# Mutating a minibinder against a Marinomonas DUF4404 protein

The target is a DUF4404 family protein from Marinomonas.

Target sequence: MNETHEKTQAEIQSLYDELQAYLNSTIASPEQEHLYQKCDQLGEKLIDFRIALIGNNSILNQANIADLDTLLVEVTAARSNIQKDVSALKTVSQVASLIDKVLEKLIKIV

Starting binder: SRESLRAQVDEVFENGLAAAARTGLTEREQIIMRLIIIDWLIQEGFTSLDDLSEEEWEELEEYVTEEFDRDMARRAQ

Here is the predicted structure of the unmutated complex.
């Protein structure tokens, strides 16, 4: 249980870092600006998730186990696609869609 | 309170620890600095900023400054 929470936090942190690296490599555009906004939302939710790890926080302990597993799957998939995107040139809009899926699940939990 | 640690971290930005840094920081950089504060709290075992002594506040300020500078240098590569 706590191991799943810690793994999930670490994967979200990695996604956040990789998303920032991706954004640093893109050309300025309205689409990039929208992705920065989603990146900020992800960071805010990562803060919420980490705070929920501190102490005996009931929010994460009461979270549906299937929702936590789904979140981890979506984060891992987003990371894999962004890593491939560095070599395969995915569009900013495609990356935004991946982040939206993660945010949808993360908001449900924290 | 313990359940409002997020509010305590935000209050520190509004009124204290990160005030000077905040005036020159993007929203992303402000998020990164909050994450560094929380990392220190987890590492040291604090569940509330109310628990910090004056010496621990000084330690936190040093940690945040050093880690933020390191993080910014790493991201600039």
């Amino acid at each position: 249980m706590n191991e799943t929470h810690e793994k999930t936090q670490a994967e979200i942190q990695s996604l956040y870092d990789e998303l920032q690296a991706y954004l640093n490599s893109t050309i300025a555009s309205p689409e990039q600006e929208h992705l920065y906004q989603k990146c900020d939302q992800l960071g805010e939710k990562l803060i919420d998730f980490r705070i929920a790890l501190i102490g005996n926080n009931s929010i994460l302990n009461q979270a549906n186990i299937a929702d936590l597993d789904t979140l981890l799957v979506e984060v891992t998939a987003a990371r894999s696609n962004i890593q491939k995107d560095v070599s395969a040139l995915k569009t900013v809009s495609q990356v935004a869609s991946l982040i939206d899926k993660v945010l949808e699940k993360l908001i449900k939990i924290v | 309170s313990r359940e409002s640690l997020r509010a305590q971290v935000d209050e520190v930005f509004e009124n204290g620890l990160a005030a000077a840094a905040r005036t020159g920081l993007t929203e992303r950089e402000q998020i990164i600095m909050r994450l560094i504060i929380i990392d220190w709290l987890i590492q040291e075992g604090f569940t509330s900023l109310d628990d910090l002594s004056e010496e621990e506040w000084e330690e936190l300020e040093e940690y945040v400054t050093e880690e933020f500078d390191r993080d910014m240098a790493r991201r600039a590569q």

Every structure and outcome here is a computed prediction, not a measurement.

## Candidate 1

R6K+I31E+R75I is predicted to diminish binding sharply, so the starting design remains the template, our best so far. No reliable complex emerges. Binder Ile31 sits against target Asp40, Gly43 and Glu44, where glutamate would probably be repelled, but two salt-bridging arginines are replaced too.

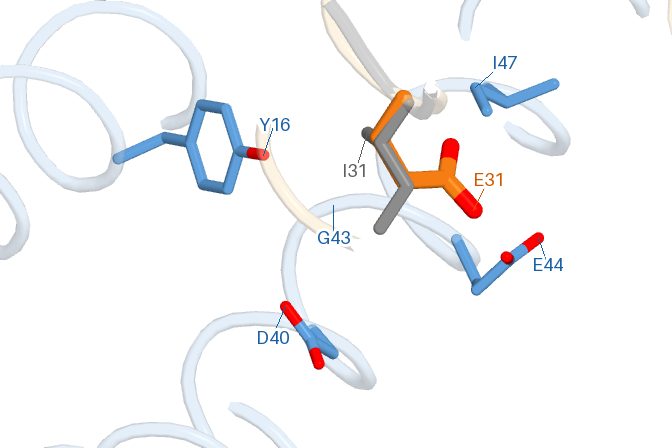
I31E overlaid on the template's pose, with the old side chain gray, the new one orange, and target residues including Asp40 and Glu44 blue. Each close-up shows one of several predicted models, with close polar atoms joined by dashes; the text counts only contacts that most of the models share.

## Candidate 2

L17G+E27K+R74K is predicted to boost binding and becomes the template. Binder Glu27 held a negative charge near target Asp40, whereas Lys27 grazes Asp40 and Glu44. Relief of repulsion is plausible, since the other two positions make no stable contact, though no mutation is tested alone.

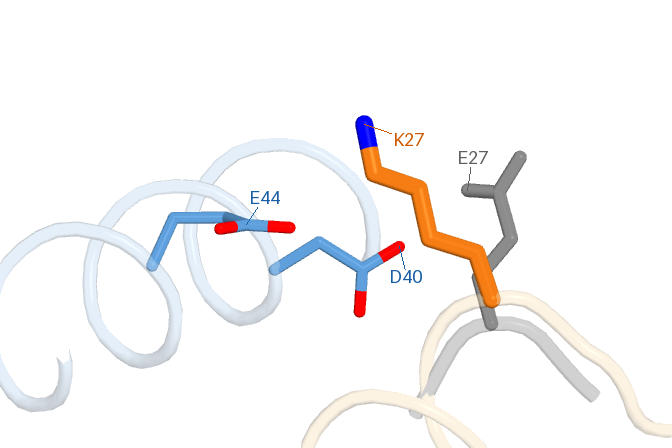
E27K beside target Asp40 and Glu44.

## Candidate 3

With I31W, predicted binding falls steeply. The binder can no longer be placed with confidence. Target Gly43 has no side chain, leaving a shallow spot that accommodates isoleucine but may be too cramped for tryptophan.

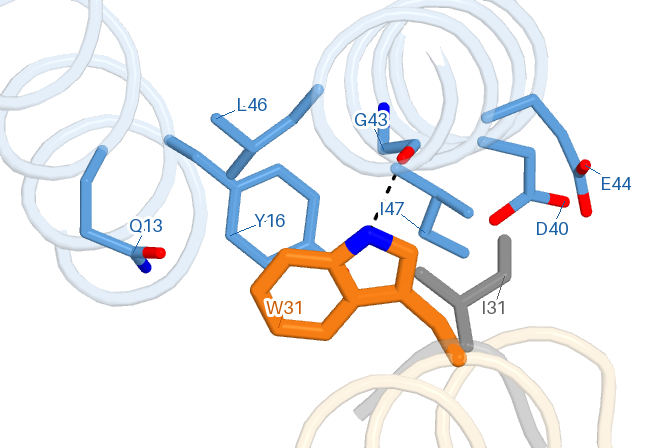
I31W near target Asp40, Gly43 and Glu44.

## Candidate 4

R6L diminishes predicted binding. Binder Arg6 forms salt bridges with target Glu44 and Asp48 and rests against Ile47 and Ile51. The shorter, uncharged leucine only brushes those isoleucines and cannot pair with the acids, which likely explains the loss.

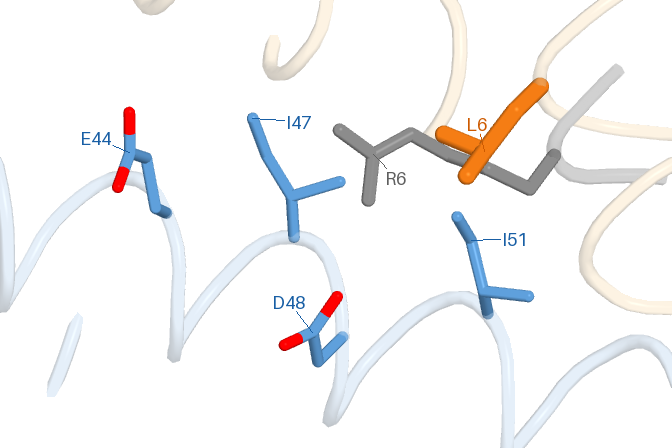
R6L with target Glu44, Ile47, Asp48 and Ile51.

## Candidate 5

R6Y+I32T+L35E is expected to diminish binding greatly, and yields no dependable pose. Binder Leu35 normally nestles against target Tyr16, Leu46 and Ile47, a hydrophobic patch where burying a charge should be costly. Losing the binder's Arg6 salt bridges and light Ile32 contacts may also matter.

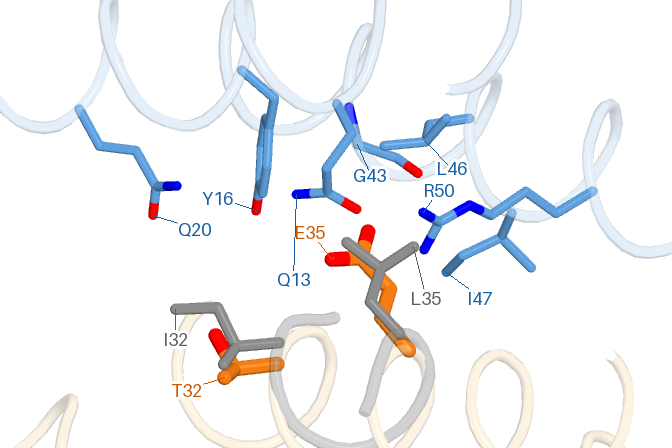
L35E and I32T overlaid on the template's pose, near target Tyr16, Gln20 and Leu46.

## Candidate 6

Predicted binding drops sharply with K27R+I38E+T47W, and the docking becomes uncertain. Binder Ile38 lay against target Ile47, Arg50 and Ile51. Glutamate may suit those isoleucines poorly despite the nearby arginine, though its effect cannot be separated from the other mutations.

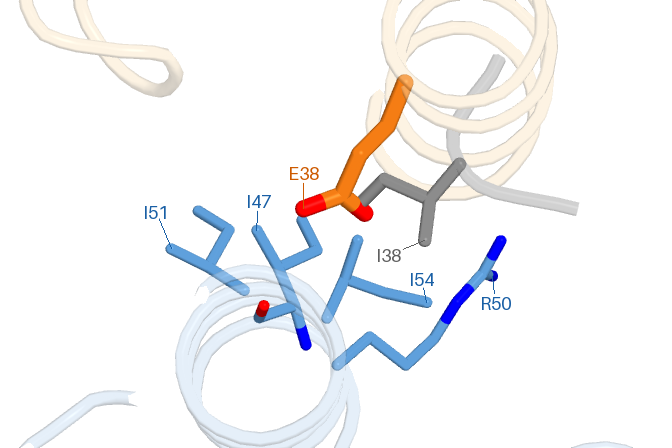
I38E among target Ile47, Arg50 and Ile51.

## Candidate 7

S1H+R2W+I42F is predicted to diminish binding. Binder His1 stays clear of the target, Trp2 gains contact with target Ile51, Asn57 and Ile59, and binder Phe42 adds target Glu6 and Leu53 while keeping Ile54. These added contacts do not explain the decline.

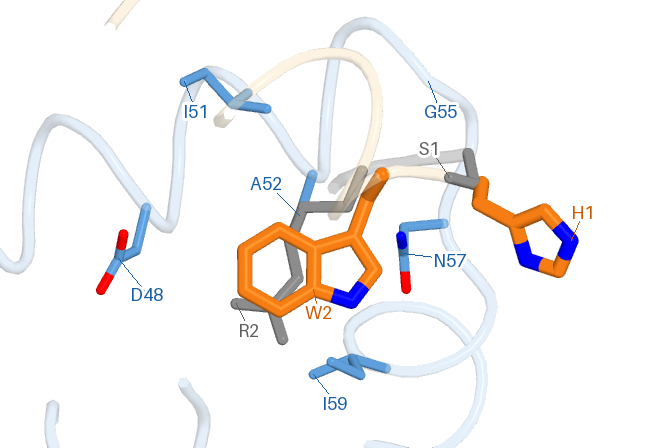
R2W and S1H, with target Ile51, Asn57 and Ile59.

## Candidate 8

I38T boosts predicted binding and joins the template. The smaller threonine keeps target Arg50 but releases Ile47 and Ile51. Binder Leu35 gains a backbone hydrogen bond to Arg50, and binder Arg28 settles against target Asp40, while the binder's Arg6 and Thr47 lose contacts. A small polar side chain may let the helix seat better around Arg50.

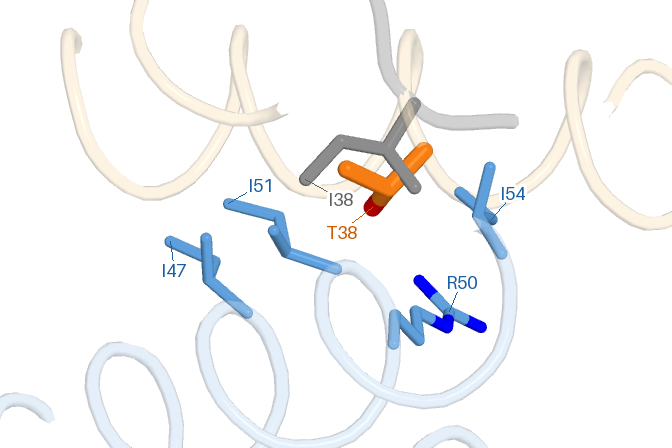
I38T with target Ile47, Arg50 and Ile51.

## Candidate 9

A18N+R34A+L41Y is predicted to boost binding, and all three mutations carry forward. Binder Asn18 skims target Glu44, while binder Ala34 and Tyr41 retain contact with target Ile47 and Ile54, respectively. Elsewhere, binder Phe13 now meets target Ile51 and Ile54, and binder Ser48 hydrogen-bonds to Ile54, backbone to backbone. Trimming position 34 may permit a closer fit, but the credit belongs to the set.

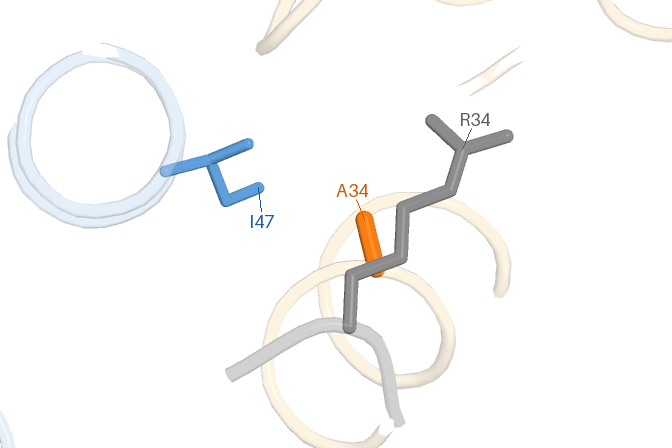
R34A against target Ile47.

## Candidate 10

I31R diminishes modelled binding. Arginine gains a salt bridge to target Asp40 but gives up packing against Gly43 and Glu44. Binder Lys27 and Arg28 also lose their respective bridges to target Glu44 and Glu33. A compact fit seems worth more here than another charge pair.

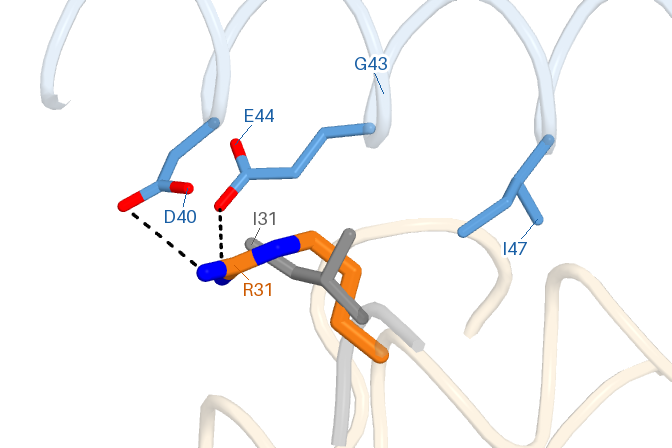
I31R near target Asp40, Gly43 and Glu44.

## Candidate 11

L35F is predicted to diminish binding severely. The ring keeps leucine's partners and adds packing with target Gly43 and Arg50, but binder Ile31 loses Gly43 and binder Ser48 loses its backbone bond. The extra bulk may pry neighboring contacts apart.

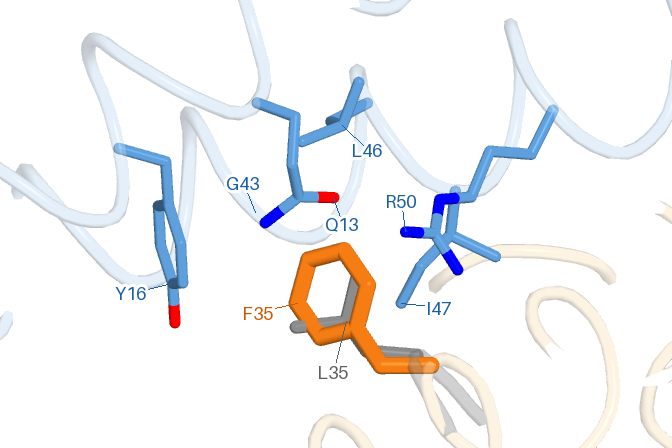
L35F among target Tyr16, Gly43, Leu46 and Ile47.

## Candidate 12

A large loss in predicted binding follows I31Y+L35Q+I42Q. Binder Tyr31 leaves target Asp40 and Glu44 for Tyr16 and Ile47, and binder Gln35 loses target Tyr16 and Leu46. Binder Gln42 trades packing against target Arg50 and Leu53 for a hydrogen bond to Gln9. The polar glutamines probably cover this surface less well.

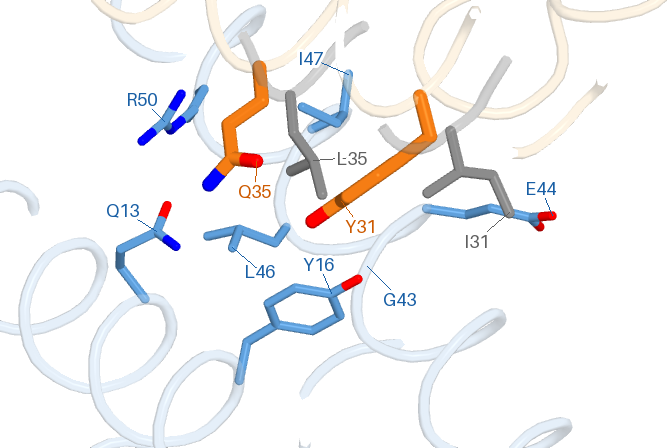
I31Y and L35Q near target Tyr16, Gly43 and Ile47.

## Candidate 13

T47E leaves predicted binding essentially unchanged and is not kept. Either side chain in this binder loop only grazes target Ile54, Gly55 and Asn56, suggesting a tolerant edge position.

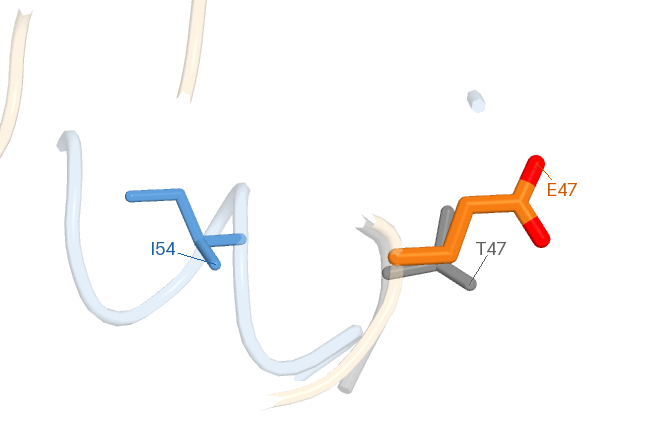
T47E beside target Ile54.

## Candidate 14

The reversion T38I diminishes predicted binding. Isoleucine regains target Ile47 and Ile51 but cannot make the hydrogen bond that threonine now forms with Arg50. Binder Ser48's backbone bond disappears too. As in candidate 8, a small hydroxyl-bearing residue appears preferable to more hydrophobic surface.

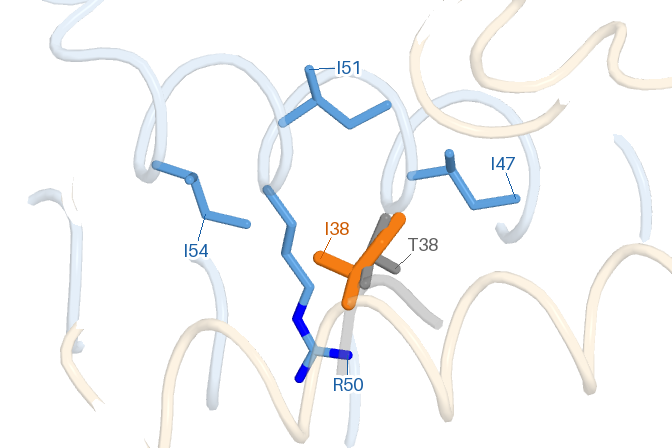
T38I with target Ile47, Arg50 and Ile51.

## Candidate 15

N18A+A34R+L35E is expected to diminish binding steeply, with no trustworthy complex to inspect. Glutamate again replaces the leucine facing the target's hydrophobic patch, a likely penalty, although two mutations from candidate 9 are also undone.

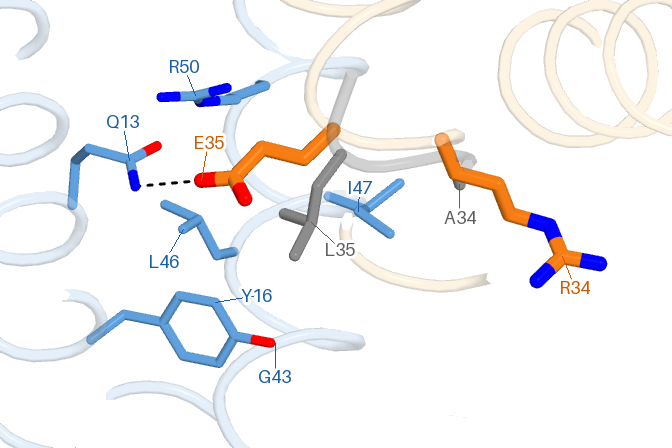
L35E and A34R near target Tyr16, Leu46 and Ile47.

## Candidate 16

With R28D+I31R+T38V, predicted binding is greatly diminished and the pose is unresolved. Aspartate could repel target Glu33 and Asp40, the salt-bridge partners of binder Arg28. Valine lacks the hydroxyl that bonds to target Arg50, and I31R is already unfavorable alone.

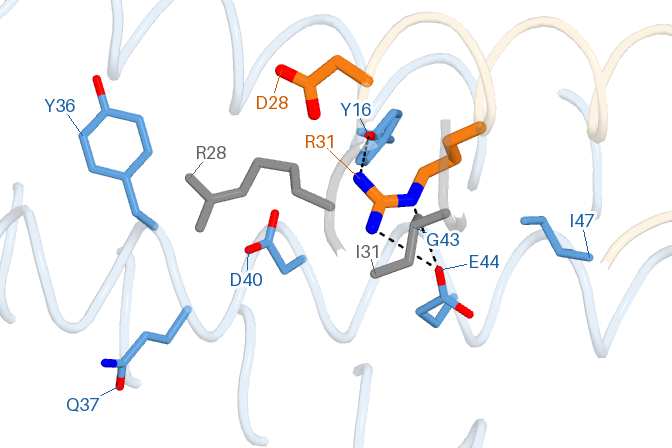
I31R and R28D near target Tyr36, Asp40 and Glu44.

## Candidate 17

L35Y+T38I+I42K is predicted to diminish binding. Binder Tyr35 hydrogen-bonds to the backbone of target Gly43, and binder Lys42 pairs with target Glu6. Losses may outweigh these gains: the binder gives up Thr38's bond to target Arg50, Arg28's bridge to target Glu33, and Ile42's packing against Arg50 and Leu53.

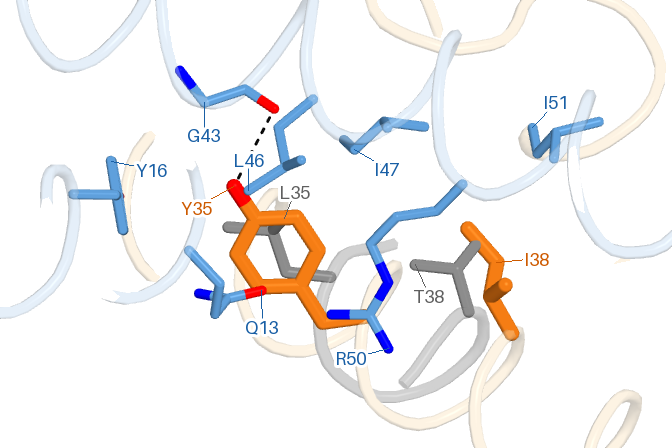
L35Y and T38I with target Tyr16, Gly43 and Arg50.

## Candidate 18

F13N diminishes computed binding. The phenylalanine covered target Ile51 and Ile54, whereas the small, polar asparagine makes no lasting contact. Binder Val12 and Leu49 pick up Ile51, apparently too little to compensate, and binder Ser48 loses its backbone bond.

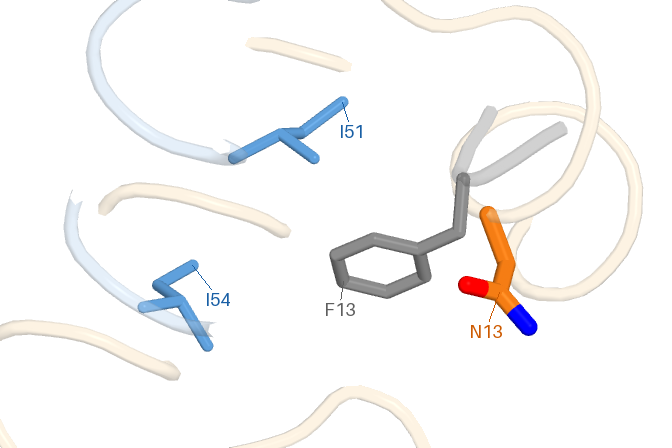
F13N near target Ile51 and Ile54.

## Candidate 19

A34W+T38D+T47N is predicted to diminish binding sharply. Without a credible pose, the cause is uncertain. Tryptophan may crowd target Ile47, and aspartate puts a charge near target Ile54, while binder position 47 seems more tolerant.

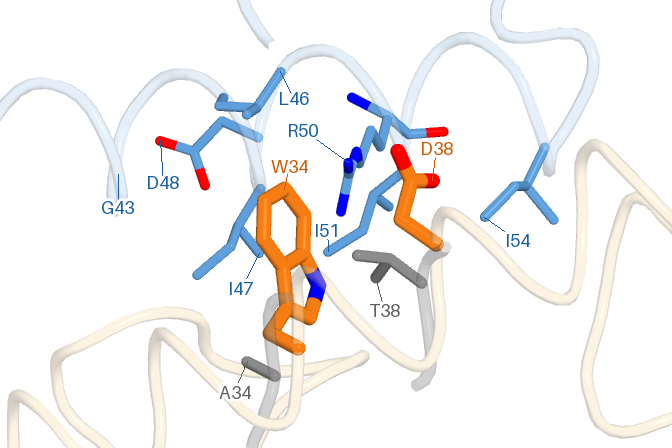
T38D and A34W overlaid on the template's pose, near target Ile47, Arg50 and Ile54.

## What this target wants

The best design is candidate 9, which carries L17G+A18N+E27K+R34A+I38T+L41Y+R74K relative to the start. Its interface is confidently modelled, and its predicted binding is far stronger.

Final binder: SRESLRAQVDEVFENGGNAAARTGLTKREQIIMALIITDWYIQEGFTSLDDLSEEEWEELEEYVTEEFDRDMAKRAQ

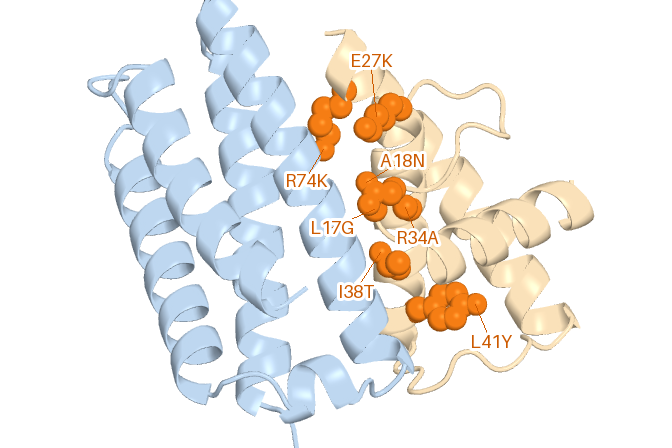
The final complex, with the target pale blue, the binder pale orange and mutated side chains as orange spheres.

The predictions favor a binder helix with moderately sized aliphatic side chains: Ile31 over target Gly43, Leu35 against target Tyr16, Leu46 and Ile47, and Ile42 by target Leu53 and Ile54. Between them, binder Ala34 rests on Ile47, while binder Thr38 and Asp39 meet target Arg50 with a hydrogen bond and a salt bridge.

At one end, they favor positive charge, with binder Lys27 and Arg28 facing target Glu33, Asp40 and Glu44. At the other, they favor hydrophobic cover for target Ile51 and Ile54, notably from binder Phe13, along with the backbone bond from binder Ser48.

They argue against bulky or charged replacements at binder positions 31 and 35, isoleucine at 38, and stripping away Arg6's charge or Phe13's ring. Acids at 27, 28 and 38 also look unfavorable, though that evidence comes from combined mutations. Extra contacts alone do not ensure better predicted binding.